The target is glucose-1-phosphate thymidylyltransferase from Kryptobacter tengchongensis.

Target sequence: MFVGLTMGDHSKSGINLMFNTGTVVGVSCNIYGAGLPPKFIPSFSWGGAEDGFVTYRIDKAIEVAKRVMARRKVQFTEVDEKLFRKVFELTQEERERNGVKD

Starting minibinder sequence: GDEEEERYFAAAFDLARLFFRIAREEGIDPREALESARRFKGIGSVREFARRLVELGERRDAELRSFFESPEERARFRHFLIAIASNQ

Here is the predicted structure of the unmutated complex.
């Protein structure tokens, strides 16, 4: 059931999670739990269909991104961090419109 | 499949566009911003990344032009990608 799913960078989902056709997931999301998630999950969302979503804390998201990139033997630079933090800022209204809590 | 790859590159296109816009606003070297997007996507070279994005932007022009606030913004990003893809 992953046909039609678009996932942004550094997003993860639980094993065997099912998604609606055409679901879009933003950058740096952590999606888990049972149930069918909504068709749009904004960048920096943490949660799932049953619990709802909260904002993925930016400092934690960066820590995870650094760890993931280190496993790929890729340096996470100061420029990477600045860009990542700016995406977080630019997507705040999108999270608010879609019910993602702080 | 081909459709999965296109959706992957559509997301990569939007990320690169966002990073390019931020770089212009913040005085960051646009080449470093594209390199950052490349590293997030795990693509092996920035030239190949730029080439794939140019090709996608042309092939899916009607869909992807809507990512931009103006034709001028789109043209600047496209010209930038072409410069990188052609190794300057």
């Amino acid at each position: 059931m992953f046909v039609g799913l678009t996932m942004g960078d550094h997003s993860k989902s639980g094993i065997n999670l099912m998604f609606n056709t055409g679901t879009v997931v933003g950058v740096s999301c952590n999606i888990y739990g049972a149930g069918l998630p909504p068709k749009f999950i904004p960048s920096f969302s943490w949660g799932g269909a049953e619990d709802g979503f909260v904002t993925y804390r930016i400092d934690k998201a960066i820590e995870v991104a650094k760890r993931v990139m280190a496993r790929r033997k890729v340096q996470f630079t100061e420029v990477d961090e600045k860009l990542f933090r700016k995406v977080f800022e630019l997507t705040q209204e999108e999270r608010e419109r879609n019910g993602v809590k702080d | 499949g081909d459709e999965e790859e296109e959706r992957y590159f559509a997301a990569a296109f939007d990320l690169a566009r966002l990073f390019f816009r931020i770089a212009r606003e913040e005085g960051i070297d646009p080449r470093e911003a594209l390199e950052s997007a490349r590293r997030f996507k795990g693509i092996g070279s920035v030239r190949e990344f730029a080439r794939r994005l140019v090709e996608l932007g042309e092939r899916r022009d009607a869909e992807l032009r809507s990512f931009f606030e103006s034709p001028e913004e789109r043209a600047r990003f496209r010209h930038f990608l072409i410069a990188i893809a052609s190794n300057q």

All structures and effects on binding described here are computed, and none has been measured experimentally.

The first mutant changes the binder's L to M at position 15 and R to P at position 39, and predicted affinity falls sharply. In the template, initially the starting design, L15 only grazes target V27. R39 forms a salt bridge with target D80, lies against V74 and makes a backbone hydrogen bond to R72. The mutant cannot be placed reliably on the target. Proline removes the charge and probably distorts helix 2, although neither substitution is tested alone.

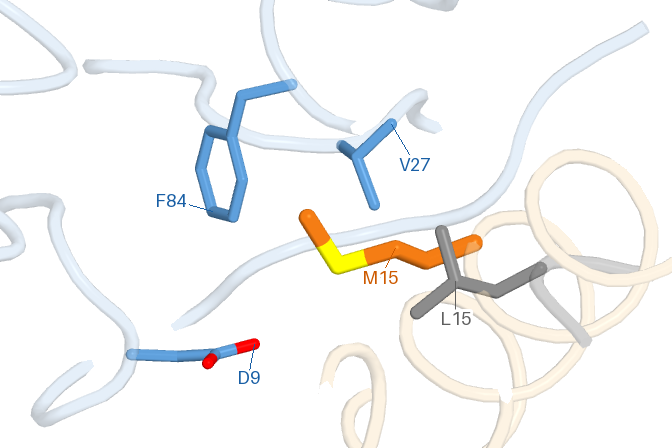
L to M at position 15 near target D9, V27 and F84, with the old side chain gray, the new one orange and target residues blue. The close-ups each come from a single predicted structure, whose polar contacts are dashed; the text goes by what most predictions agree on, which may be fewer bonds.

Combining L to H at position 15, F to L at position 19 and A to H at position 37 is predicted to be very damaging. Binder F19 packs from helix 1 against target L83 and V87, whereas L15 hardly reaches V27 and A37 has no stable contact. No dependable binding mode remains. A smaller side chain at 19 and a more polar one at 15 may both weaken hydrophobic packing.

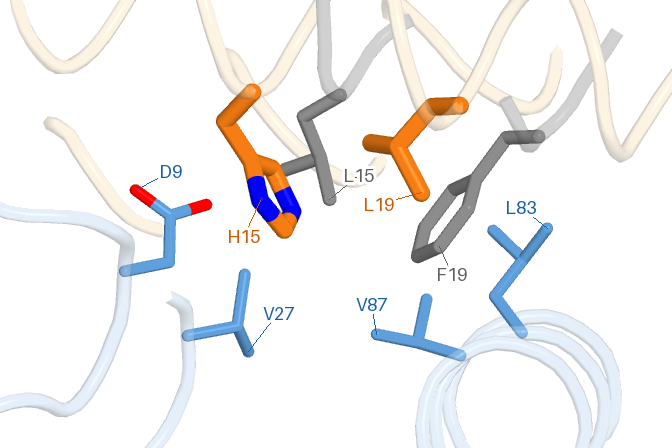
L to H at position 15 and F to L at position 19, with target D9, V27, L83 and V87.

On its own, F to H at position 19 is strongly disfavored by the calculation, which leaves the binder's placement uncertain. Histidine keeps a flat ring but presents polar nitrogens to target L83 and V87. The starting design therefore seems to depend on a nonpolar contact here.

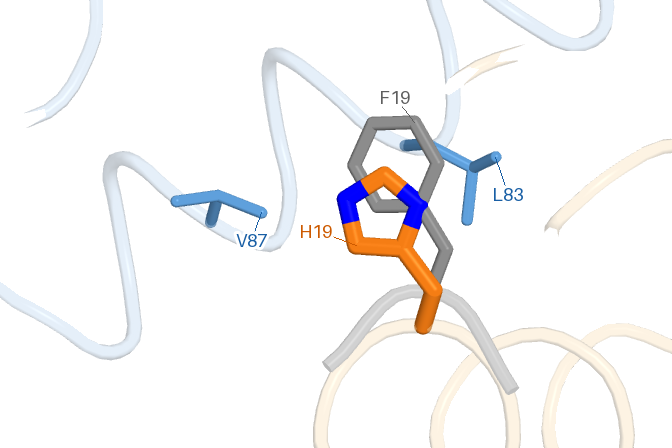
F to H at position 19, beside target L83 and V87.

Predicted affinity drops steeply with I to L at position 22, E to W at position 26 and K to V at position 41. Binder I22 rests on target L83, K86, V87 and L90, E26 lies against K82 and pairs with K86, and K41 just reaches R72. The mutant has no trustworthy docking geometry. Losing the acid beside the target lysines is one plausible cause.

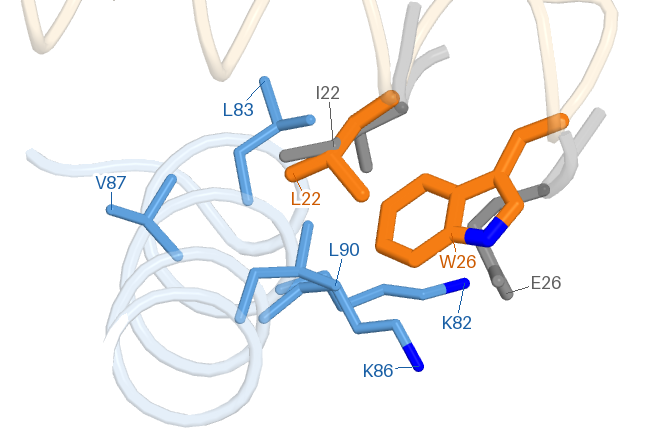
I to L at position 22 and E to W at position 26, with target K82, L83, K86, V87 and L90.

L to F at position 18 together with I to A at position 22 is predicted to be advantageous. Binder L18 has no persistent contact, but F18 reaches target V87 and T91. A22 keeps L83 and K86 while giving up V87 and L90. Binder F19 also gains target F84, and binder E25 forms a salt bridge with K86. Moving bulk one turn along helix 1 may improve its fit against the target helix. The pair is carried forward as the template.

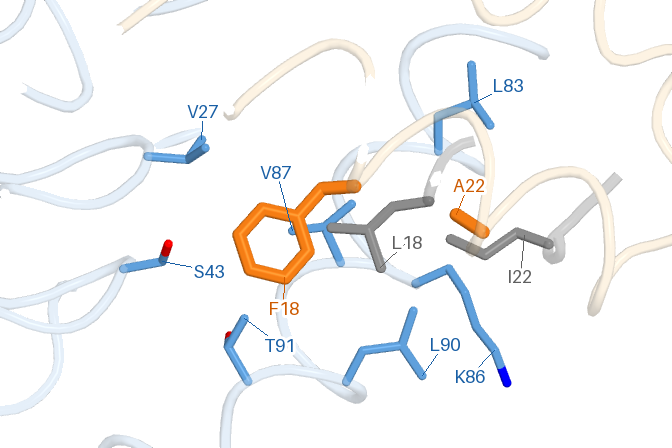
L to F at position 18 and I to A at position 22, with target residues including L83, K86, V87 and T91.

The calculation heavily disfavors E to D at position 26 combined with S to E at position 36. In the template, E26 pairs with target K86 and S36 hydrogen bonds to target D80, but the mutant yields no reliable complex. Aspartate may be too short for the first interaction, and glutamate probably brings repulsion to the second.

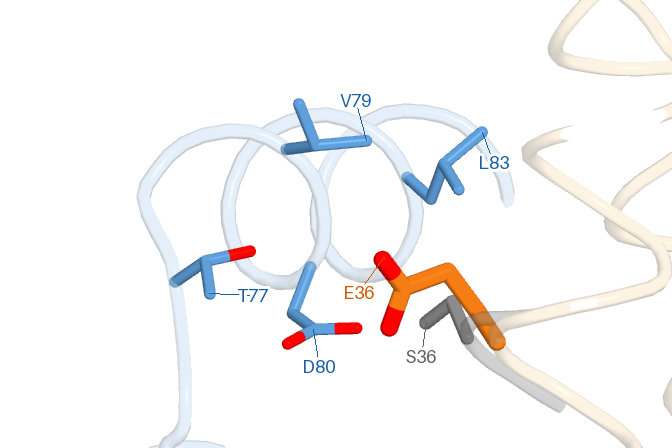
S to E at position 36, with target T77, V79, D80 and L83.

K to M at position 41 is predicted to be helpful. Both side chains only brush target R72, and the gain lies nearby, where binder R39 now meets target M69. Removing a positive charge near an arginine may let helix 2 sit closer. M41 joins the template.

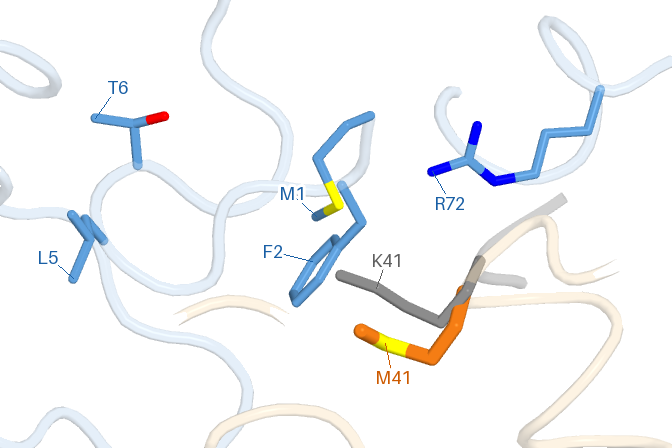
K to M at position 41, with target M1, F2, L5, T6 and R72.

With H to R at position 79, predicted affinity falls. Neither side chain on this part of helix 4 holds a target contact, yet the binder shifts. Its F18 gains target L90, while its R39 and F40 lose target M69 and V68, respectively. The effect appears indirect.

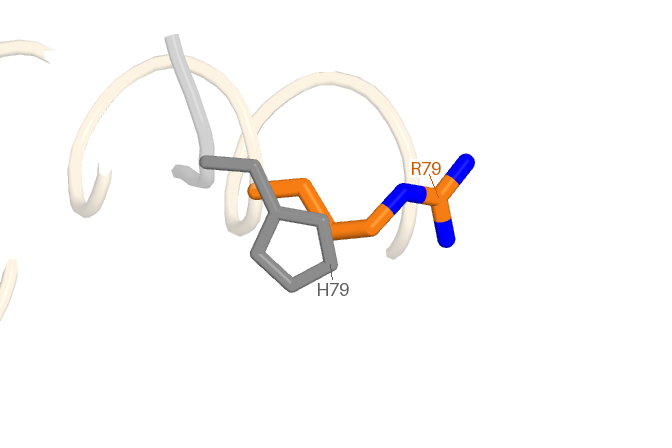
H to R at position 79, with no target residue close enough to be drawn.

A mutant carrying A to I at position 10, F to H at position 19 and H to R at position 79 is favored by the calculation. Unlike alanine, I10 reaches target V24, and the binder moves so that its R7 meets target G22 and V24. H19 retains L83 and V87 but not F84, and R79 stays clear of the target. Helix 2 loses target V68 and M69, and binder D14 approaches the like-charged target E94.

The substitutions at 19 and 79 are each unfavorable alone in earlier templates. The new loop contacts may offset them, and F18 may lessen the reliance on position 19, but I10 is never isolated. All three pass into the template.

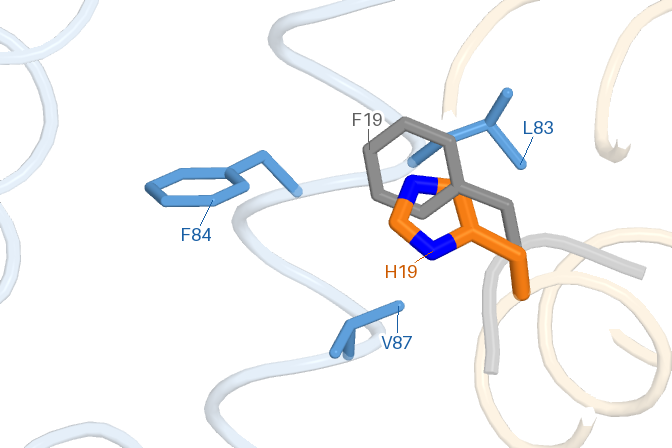
F to H at position 19, with target L83, F84 and V87.

I to G at position 43 with V to P at position 46 is predicted to be harmful. These positions, in a binder loop and helix 3, have no lasting target contact before or after. Binder R7 nonetheless loses target G22 and V24, perhaps because the altered backbone affects how helix 1 is presented.

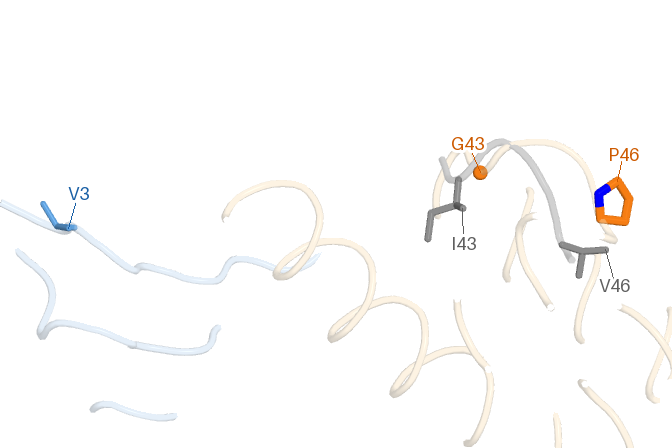
I to G at position 43 and V to P at position 46, near target V3.

Substituting R to E at position 17 and M to P at position 41 causes a large fall in predicted affinity. Charge reversal removes binder R17's salt bridge with target E94. M41, which in this template lies against target V27, gives way to a proline that merely skims R72. The binder shifts, and its R7 and I10 leave target V24. New contacts from binder F18 to V27 and from binder R65 to target F40 and E94 apparently do not compensate.

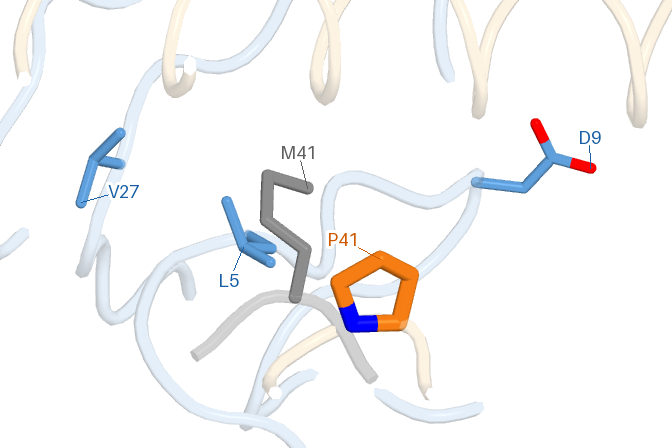
M to P at position 41, with target L5, D9 and V27.

E to S at position 3 is predicted to be tolerated, with little change either way. Binder E3 only fleetingly meets target T21 and G22, so shortening it probably sacrifices little. The template keeps E3.

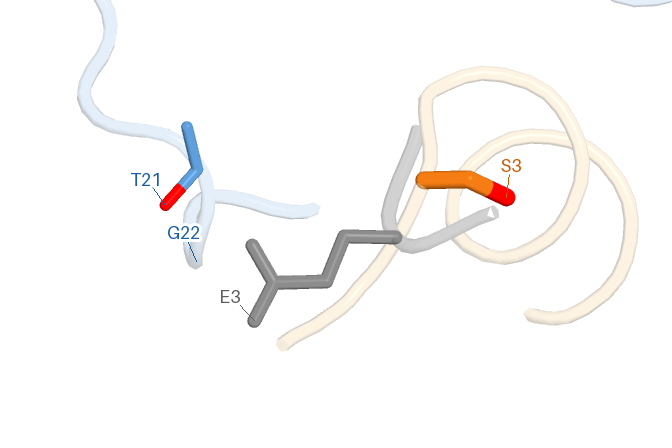
E to S at position 3, near target T21 and G22.

Taken alone, I to G at position 43 is predicted to be severely damaging, more so than with proline at 46. Neither residue steadily engages the target, so the contacts offer no explanation. Isoleucine may help hold the binder's loop in shape.

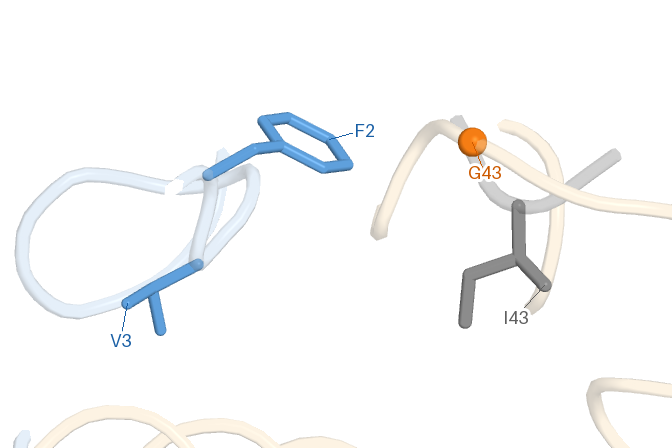
I to G at position 43, near target F2 and V3.

Predicted affinity is essentially unchanged by E to A at position 4. Binder E4 lightly touches target T6, whereas A4 rests against target F19. This end of helix 1 seems permissive, and the substitution is not retained.

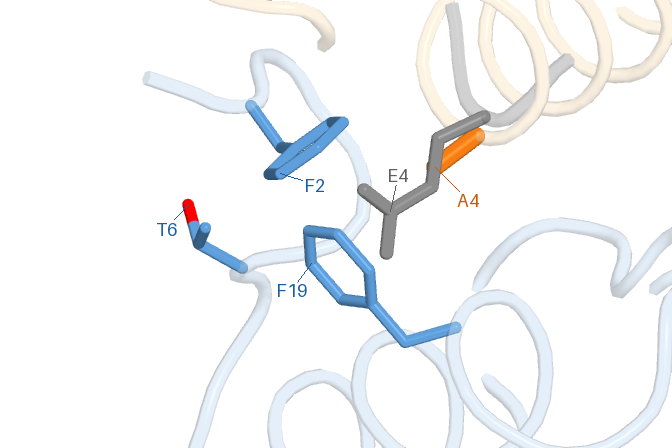
E to A at position 4, with target F2, T6 and F19.

A to Y at position 11 is disfavored by the calculation. Binder A11 sits just off the target loop at V24, V25 and G26. Tyrosine reaches target I15 and V27 and hydrogen bonds to the S28 backbone, and binder D14 gains V27. However, the binder shifts and its R7 and I10 lose V24, suggesting that the ring is too bulky for the existing fit.

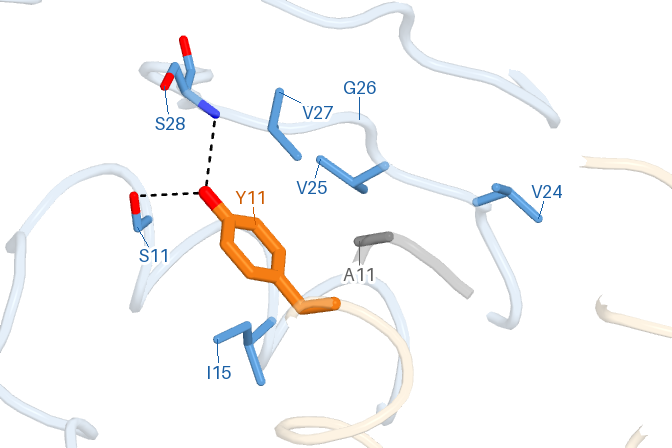
A to Y at position 11, with target residues including I15, V24, V27 and S28.

For A to H at position 11, the predicted loss of affinity is large. Histidine presses on target G26 and V27, while binder R7 loses V24 and binder R17 and F18 both lose target E94. As with tyrosine, a ring here seems to compromise contacts elsewhere on helix 1.

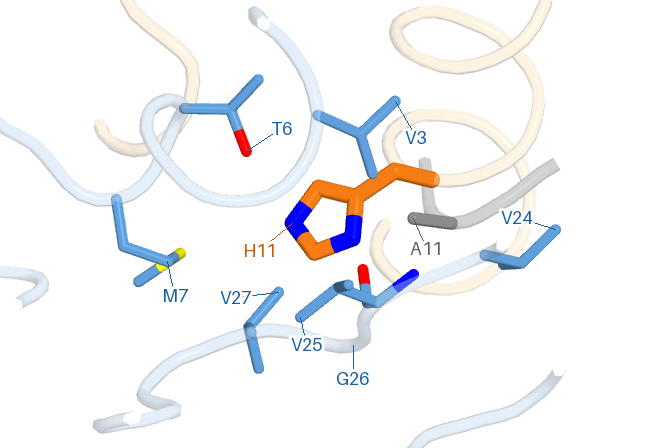
A to H at position 11, with target residues including V24, V25, G26 and V27.

The best design is the template carrying I10, F18, H19, A22, M41 and R79. The calculation favors it greatly over the start and models its interface with confidence.

Final sequence: GDEEEERYFIAAFDLARFHFRAAREEGIDPREALESARRFMGIGSVREFARRLVELGERRDAELRSFFESPEERARFRRFLIAIASNQ

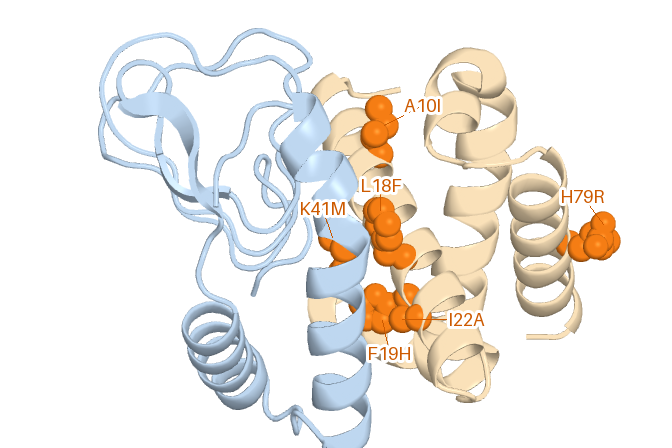
The final complex, with the target pale blue, the binder pale orange and side chains that differ from the start as orange spheres.

The predictions favor a binder that covers both the target helix around L83, V87 and L90 and the loop from G22 to V27. The helix suits an aromatic residue at binder position 18 paired with a small one at 22. Position 19 needs to cover L83 and V87, and histidine succeeds there only in combination with other substitutions. At the loop, the favored arrangement has arginine at 7, hydrophobic residues at 10, 15 and 41, and alanine at 11. Binder F40 adds packing against target H10, V27, A65 and F84.

Around this core, the favored design complements the target's charges, with E25 and E26 facing target K82 and K86, R17 facing target E94, and S36 and R39 facing target D80. Positions 3 and 4 appear flexible in what they accept. The predictions argue against rings at 11 and glycine at 43. With less certainty, since these are tested only in combination, they also argue against acids at 17 or 36, replacing E26, and proline in helix 2.